# Editing a minibinder against an intercellular adhesion molecule domain

The target was the intercellular adhesion molecule N-terminal domain-containing protein from Phasianinae.

Target sequence: MAAPQAATKLLPPLLLALAAPVRGPPAPSAAFWVRSWPRVAVVPFGGSVPINCSRGFCPGLAVPPELSWALGSAAGPGGRRWRTFVLTNVTQWEPEPALCRARCGDSSANSSTAVIVYSEWG

Starting binder: MEEKVERIGYEVPAAIERLHQAGASEAEKIAAVREIFAANGVEVSDETARRLAHLAEREMSQPVDDSMYDVLVEAISQ

Backbone model:
């Protein structure tokens, strides 16, 4: 009777090394961020839609992110790290995304909202 | 005070995001928040640390409001 040899693969230390990179970048995990909400805004032609621009904490920065948008907009309520903007009278069928932007020291960040325009004509 | 709020407010969400992505327990998140406060000379309760960890996780997926800033100011002002 020959006992079959089990092919026991050593659990290589590389699995631990792979786990470490999967955890993402260690030093800049506190990287300055900007977020836009929603990430996709659906609006009828000529309509309006609110966008929230938000940022992480940044020592020495007292203002919320700015909106970069090629059409009309109006600034709404906000706080130290957030501001609502209303995209107004959206009269372009395929506009470029709305972009929330901010800087923290030498770091900059942005986040975009895709704007999808539709016709109410039925 | 504003410097300390901003420093802790910078460090806490960063730590919580790392721990959340790593699947850390709530107890680990609470401990991390308390360590960050202690390093800045402030003691906070487990309840306050839990609240801040929850708010930091909420900011990962929802629009920011002033809740976390207000909790930080309150905790540091004691």
């Amino acid at each position: 009777m020959a006992a079959p040899q089990a092919a026991t693969k050593l659990l290589p230390p590389l699995l631990l090394a792979l786990a470490a990179p999967v955890r993402g970048p260690p030093a800049p995990s506190a990287a300055f961020w900007v977020r836009s909400w929603p990430r996709v805004a659906v609006v009828p032609f000529g309509g309006s839609v609110p966008i929230n621009c938000s940022r992480g904490f940044c020592p020495g920065l007292a203002v919320p992110p700015e909106l970069s948008w090629a059409l009309g907009s109006a600034a709404g309520p906000g706080g130290r790290r957030w501001r609502t903007f209303v995209l107004t009278n959206v009269t372009q069928w395929e506009p470029e995304p709305a972009l929330c932007r901010a800087r923290c020291g030498d770091s900059s960040a942005n986040s975009s909202t895709a704007v999808i325009v539709y016709s109410e004509w039925g | 005070m504003e410097e300390k709020v901003e420093r802790i407010g910078y460090e806490v969400p960063a730590a919580i995001e790392r721990l959340h992505q790593a699947g850390a327990s709530e107890a680990e998140k609470i401990a991390a928040v308390r360590e960050i406060f202690a390093a800045n000379g402030v003691e906070v309760s487990d309840e306050t640390a839990r609240r801040l960890a929850h708010l930091a996780e909420r900011e990962m997926s929802q629009p920011v409001d002033d809740s976390m800033y207000d909790v930080l100011v309150e905790a540091i002002s004691q």

All structures and effects described here were computed, and none was measured in an experiment.

## Candidate 1: E6W/A14D

Both edits fell in the binder's first helix, where E6 hydrogen-bonded to the backbone of target C58 and lay against target P59, and A14 rested on target A30. Predicted affinity fell sharply, and the binder could not be placed reliably. Tryptophan may have been a poor substitute for a hydrogen-bonding carboxylate, or aspartate may have brought charge into a nonpolar contact; the pair did not distinguish these.

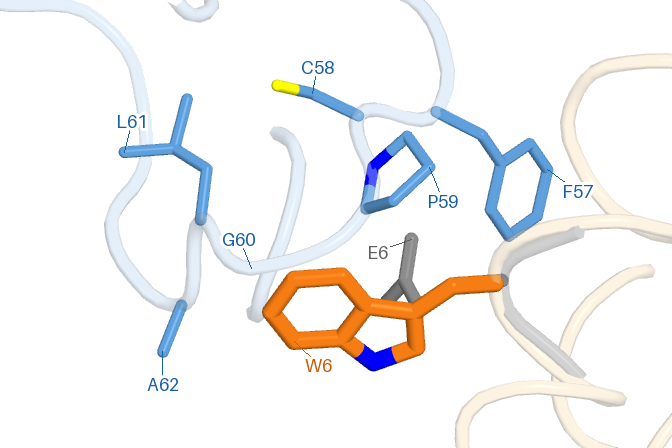
E6W laid onto the earlier pose near target F57, C58 and P59, with the old side chain gray, the new one orange and target residues blue. Dashes in these pictures mark polar contacts in a single prediction; some don't hold up in repeat predictions, and the text doesn't count them.

## Candidate 2: M68W/L72M

Binder M68 and L72, a turn apart in helix 4, both leaned on the ring of target F57. The candidate scored far below the starting design and had no dependable binding mode. Both replacements were still hydrophobic, which suggested that shape mattered around this ring, although either edit could have been responsible.

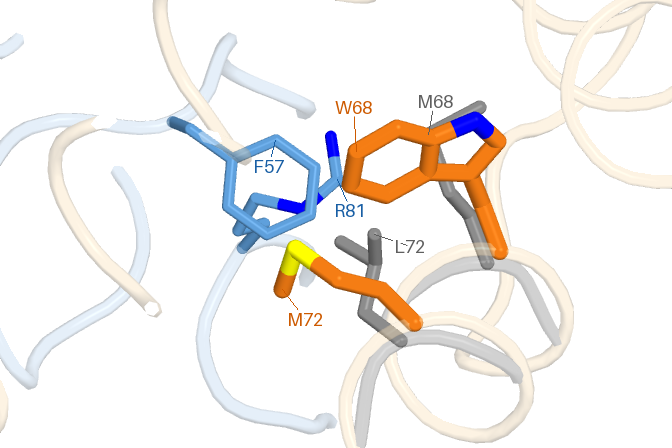
M68W/L72M overlaid on the earlier pose, with target F57 and R81.

## Candidate 3: V64Y

V64, in the binder loop before helix 4, sat among target W33, S54, R81 and W82, and its backbone hydrogen-bonded to S54. Tyrosine here was predicted to impair binding severely, leaving the arrangement of the complex uncertain. The likely trouble was size, since a space that suited a compact, branched valine might not admit a phenol ring.

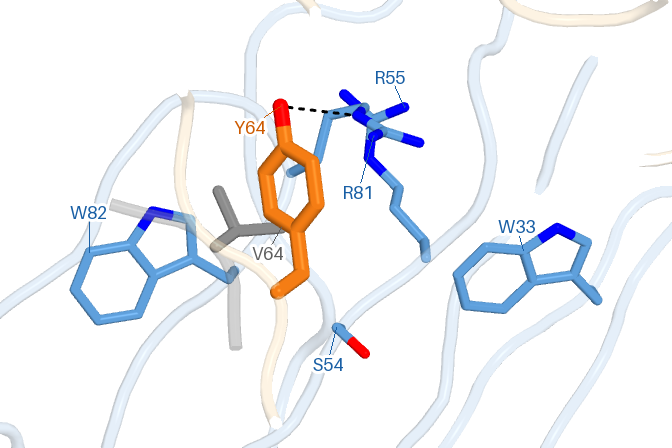
V64Y with target W33, S54, R81 and W82.

## Candidate 4: V64W

The same binder valine, nestled by target W33 and W82, next became tryptophan. Predicted affinity again decreased steeply, with no trustworthy pose. With both aromatics tested alone, the simplest reading was that this site had little spare room, however attractive stacking against the target's tryptophans might look.

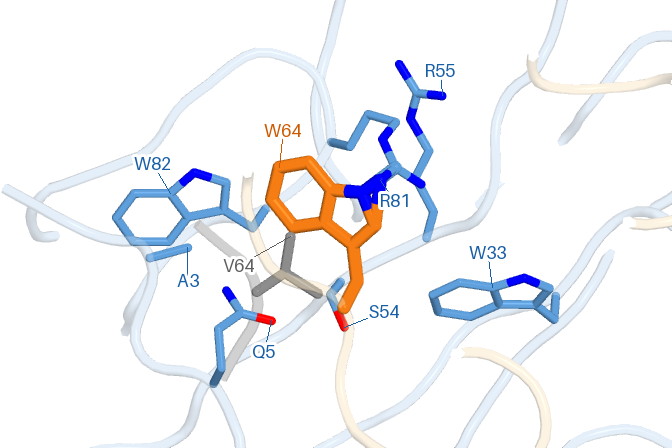
V64W among target W33, S54, R55, R81 and W82.

## Candidate 5: A22S/Y69V

Binder A22, in helix 1, had no persistent contact with the target, whereas Y69 in helix 4 lay along target R80 and hydrogen-bonded to it. Together the edits brought a large fall in predicted affinity, and no convincing complex emerged. Valine has neither tyrosine's reach nor its hydroxyl, making Y69V the likelier cause, but it was not tested alone.

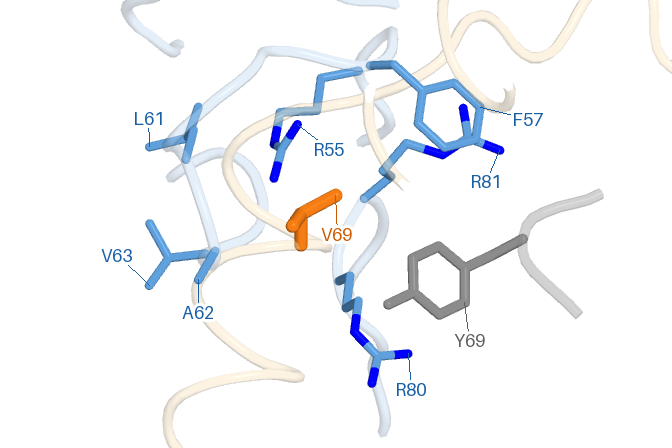
Y69V laid onto the earlier pose, with target F57, R80 and R81.

## Candidate 6: Q21L/E59Y

Q21 in binder helix 1 made no lasting target contact. E59 in helix 3 formed a salt bridge with target R81 and a backbone hydrogen bond to target R35. This candidate scored well below the start, by a wide margin, and its placement was unresolved. Tyrosine could keep a backbone bond in principle but not the charge pair, a plausible cost that could not be separated from the effect of Q21L.

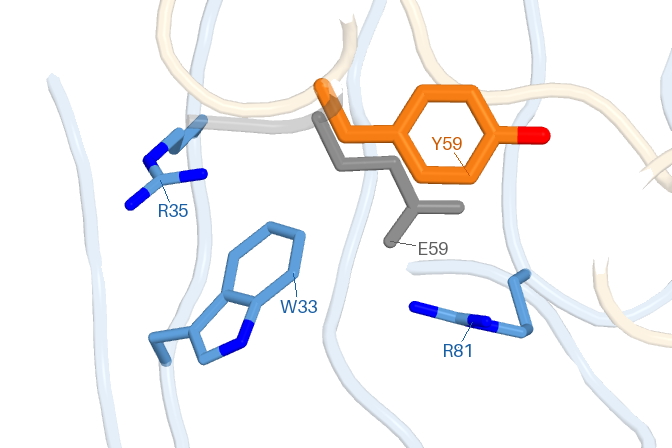
E59Y beside target W33, R35 and R81.

## Candidate 7: E59G/Y69E

These edits replaced the binder's partners for neighboring target arginines: E59, paired with R81, and Y69, lying against R80. They were predicted to impair binding greatly, and the model gave no reliable pose. Glycine removed a carboxylate and may have loosened helix 3. Glutamate at 69 might have seemed a natural partner for R80, but it did not rescue this combination.

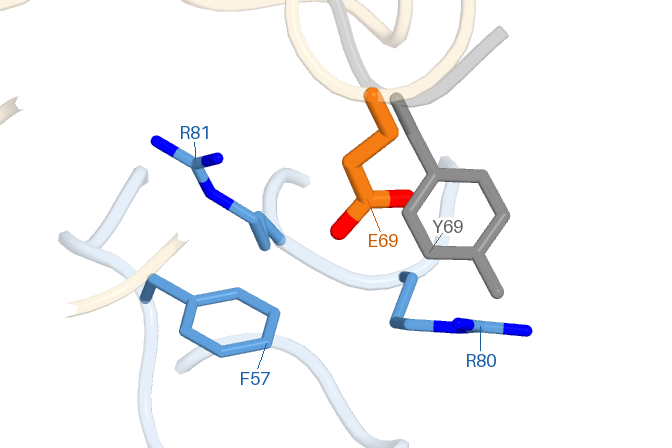
Y69E with target F57, R80 and R81.

## Candidate 8: P63A/M68I

P63 in the binder loop rested against target W37 and N52, and M68 in helix 4 touched target F57. Predicted affinity dropped far below that of the start, with no well-defined docking. Alanine would give up proline's ring and its restraint on the loop, while isoleucine branches near the backbone and reaches less far than methionine. Either change could have disturbed the fit.

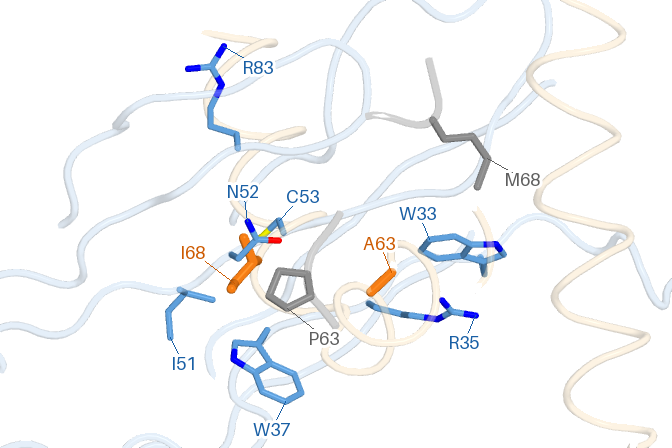
P63A/M68I overlaid on the earlier pose, with target residues including W33, R35, W37 and N52.

## Candidate 9: R18Q

Binder R18, in helix 1, lay against target S29. With glutamine in its place, predicted affinity was essentially unchanged, and the starting design was retained. Q18 only grazed target A27, while binder E6 gained side-chain contact with target C58. The arginine's contact with S29 therefore seemed to be peripheral and its charge dispensable.

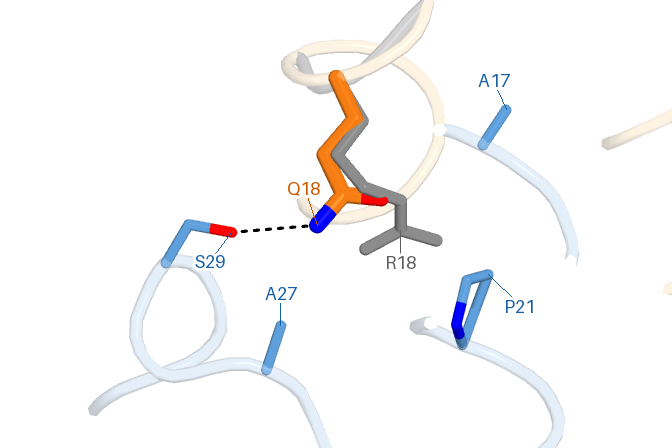
R18Q with the old binder laid onto the new pose, near target A27 and S29.

## Candidate 10: E59K

This edit reversed the charge of binder E59, the salt-bridge partner of target R81 and backbone partner of target R35. Predicted affinity decreased drastically, and the binder had no credible placement. Here the position was tested alone. Lysine probably both broke the salt bridge and met repulsion from the arginines, consistent with the earlier candidates that had removed this carboxylate.

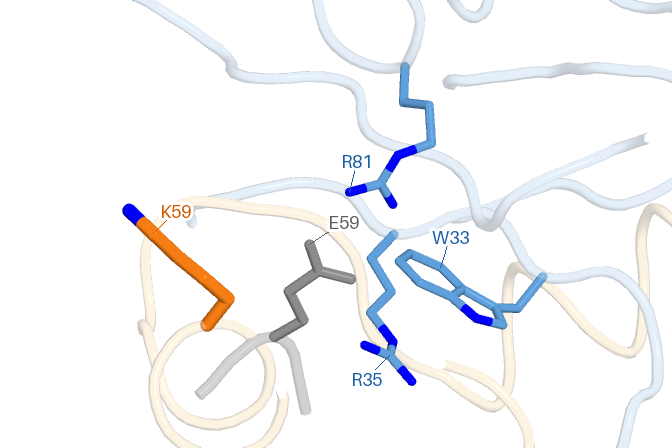
E59K laid onto the earlier pose, with target W33, R35 and R81.

## Candidate 11: A22V/D65Q

Binder A22 had no regular target partner, and D65 in the loop only brushed target R81 and W82. The pair scored far below the starting design, without a settled pose. Such slight contacts did not explain so large a loss. An aspartate just before a helix can stabilize its first turn, so D65Q may have acted through the binder's own structure, but that remained conjecture.

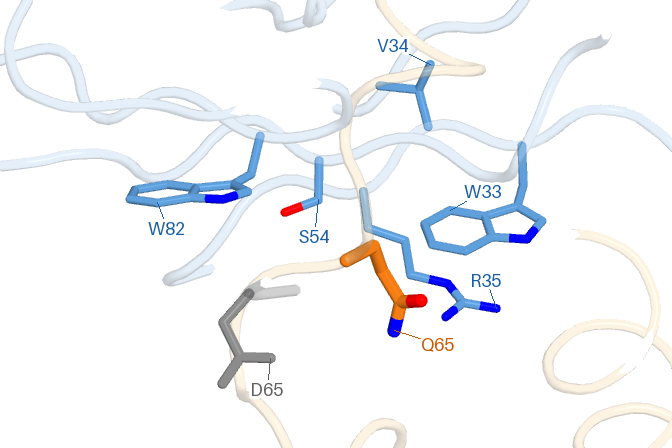
D65Q overlaid on the earlier pose, near target W33, R35, S54 and W82.

## Candidate 12: P63M

Binder P63, the loop residue against target W37 and N52, was now changed alone. Methionine was predicted to impair binding, plainly though less severely than the pair containing P63A. M63 kept both target partners, but the binder shifted: E6 gained contact with target C58, and A14 lost its contact with target A30. Proline's value may thus have lain in holding the loop's shape as much as in supplying nonpolar surface.

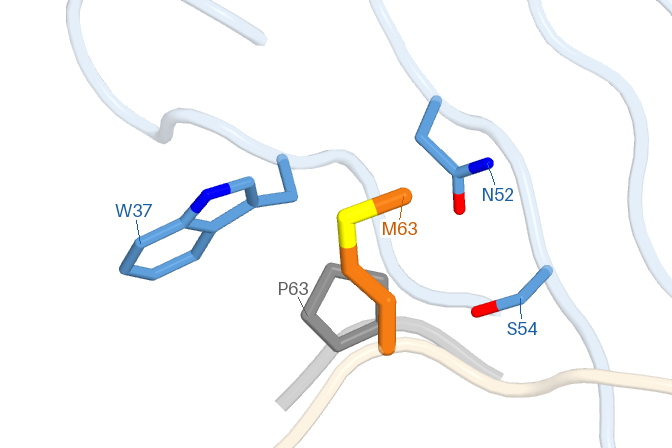
P63M with target W37, N52 and S54.

## Candidate 13: G9F

G9 in binder helix 1 made only glancing contact with target F57. Substituting phenylalanine lowered predicted affinity greatly and left no pose that could be trusted. The glycine's faint contact need not have meant an empty pocket. More likely, its lack of a side chain let the helix come close to the target ring or to the rest of the binder.

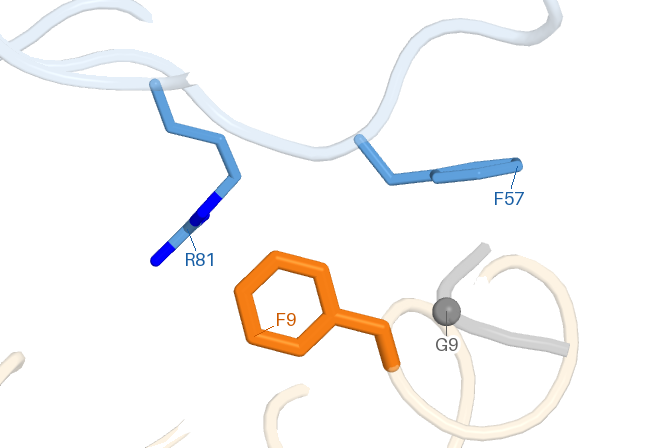
G9F near target F57 and R81.

## Candidate 14: G9A/E59D

These were conservative edits, adding a methyl to binder G9 beside target F57 and shortening binder E59, which paired with target R81. The candidate scored far below the start, and its binding mode was indeterminate. Aspartate kept the charge but may not have reached the arginine, or even alanine may have crowded position 9. Both readings fitted the earlier results, and neither was isolated.

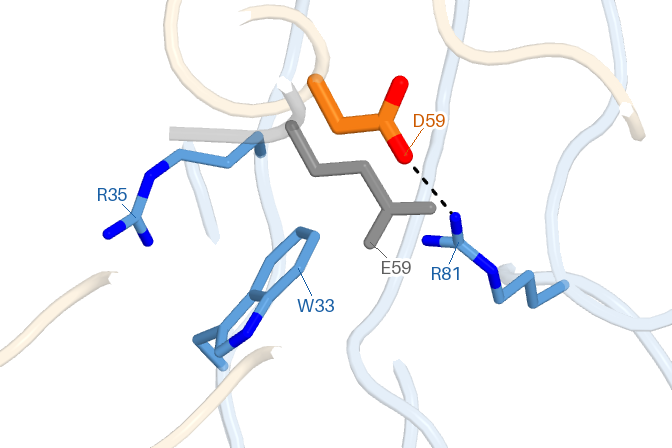
E59D beside target W33, R35 and R81.

## Candidate 15: Y10L/A22Q

In binder helix 1, Y10 lay against target A30 and hydrogen-bonded to its backbone, while A22 had no consistent target contact. Predicted affinity rose clearly, and this became the best design so far, with both edits carried forward.

L10 nestled against target F57 and P59 instead of A30, binder E6 added contact with target C58, and Q22 still had no steady partner. Leucine's nonpolar fit against the two rings plausibly outweighed the lost hydrogen bond, although a contribution from A22Q could not be excluded.

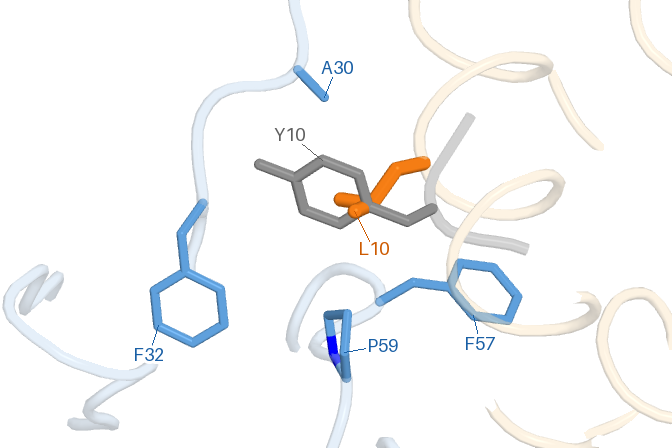
Y10L with target A30, F32, F57 and P59.

## Candidate 16: Q62H

On the Y10L/A22Q background, binder loop residue Q62 only skimmed target W37. Histidine scored about level with the best design so far and was not kept. H62 touched the tryptophan just as lightly, suggesting that its ring found no useful stacking at this edge of the interface.

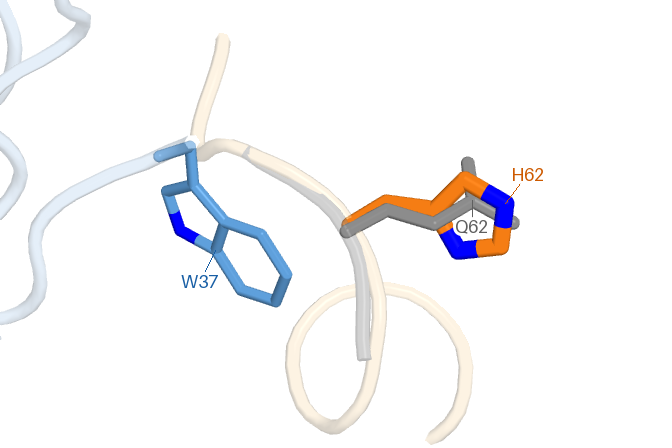
Q62H next to target W37.

## Candidate 17: D66E

D66, at the start of binder helix 4, hydrogen-bonded to target W82. Lengthening it to glutamate was predicted to impair binding heavily relative to the best design so far, and the complex lost any clear arrangement. The charge was unchanged, so geometry was the probable cause: an extra methylene could have carried the carboxylate past its partner or unsettled the helix's first turn.

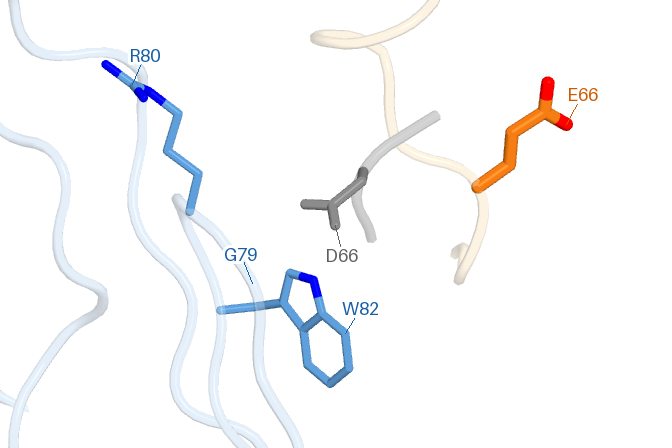
D66E laid onto the earlier pose, with target G79, R80 and W82.

## Candidate 18: A14F/Q62D

In the best design so far, binder A14 lightly touched target S29 and A30, and binder Q62 just reached target W37. Predicted affinity fell a long way with this pair, and no reliable placement was found. Phenylalanine may have crowded the target, or aspartate may have disturbed the binder loop. The neutral result for Q62H did not show that a charge would be tolerated there, so the cause stayed open.

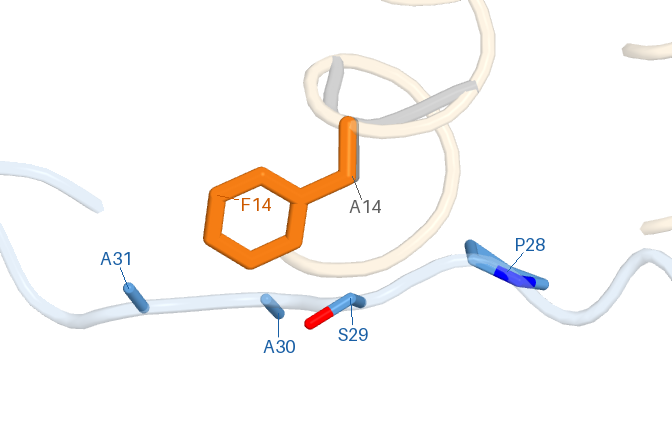
A14F overlaid on the earlier pose, near target P28, S29, A30 and A31.

## Candidate 19: P13Q

P13 lay within binder helix 1 and had no sustained target contact. Glutamine was predicted to improve binding clearly over the best design so far, and the edit was kept.

Q13 lay against target F57, and contacts changed along the helix. Binder E3 and R7 now met target P59, while binder E6 left P59 and traded a salt bridge with target R80 for one with target R55. Binder V64 lost its backbone hydrogen bond to target S54. Proline interrupts a helix's backbone hydrogen bonding, so removing it may have let helix 1 settle more snugly, besides adding a side chain that could reach F57.

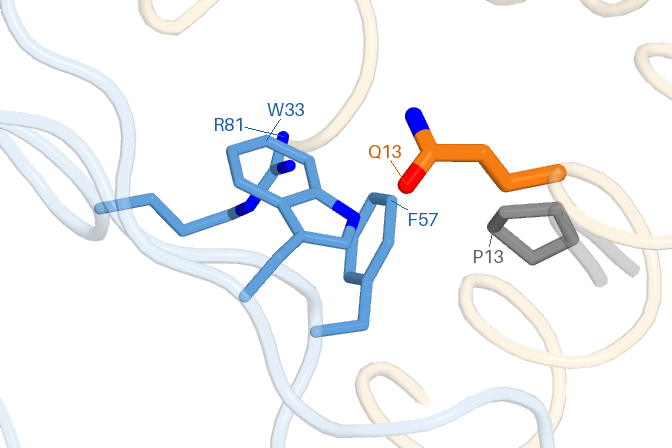
P13Q with target W33, F57 and R81.

## The best design: Y10L/P13Q/A22Q

The best design overall carried Y10L/P13Q/A22Q, all in helix 1. Its predicted affinity was far above that of the start, and its interface was modelled with confidence.

Final binder: MEEKVERIGLEVQAAIERLHQQGASEAEKIAAVREIFAANGVEVSDETARRLAHLAEREMSQPVDDSMYDVLVEAISQ

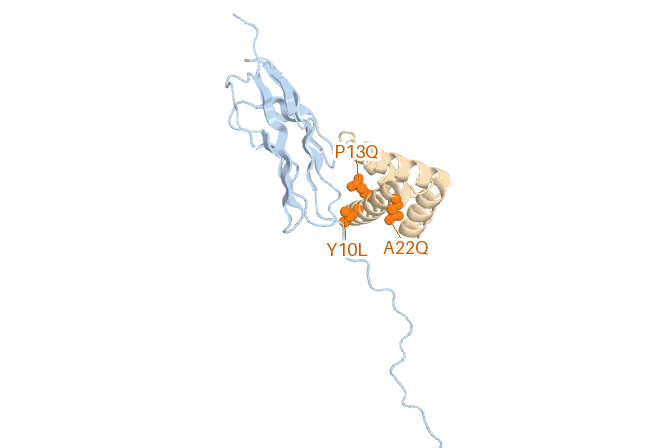
The whole final complex, with the target pale blue, the binder pale orange and the side chains that differ from the start as orange spheres.

## What this target wants from a binder

The predictions favored surrounding target F57 with nonpolar surface, supplied by binder L10, M68 and L72 together with E6 and Q13. Binder L10, E3 and R7 covered the neighboring target P59. The favored helix 1 had an aliphatic residue at 10, glutamine in place of proline at 13, and glycine retained at 9.

The target's arginines were met by side chains with long reach. Binder E59 paired with target R81, E6 with R55 and E17 with R35, while binder Y69 lay along target R80 and R81. Of the glutamates, only E59 was edited alone, and every candidate that replaced it scored far lower.

The binder loop and the start of helix 4 called for compact residues: P63 against target W37 and N52, V64 between target S54, R81 and W82, and D66 hydrogen-bonded to target W82 and the backbone of R80.

The predictions argued most directly against aromatic bulk at binder positions 9 and 64, lysine at 59, glutamate at 66 and methionine at 63. Changes at 6, 14, 65, 68, 69 and 72 scored poorly only in pairs, so those warnings were less certain. At the rim, R18Q and Q62H made no appreciable predicted difference.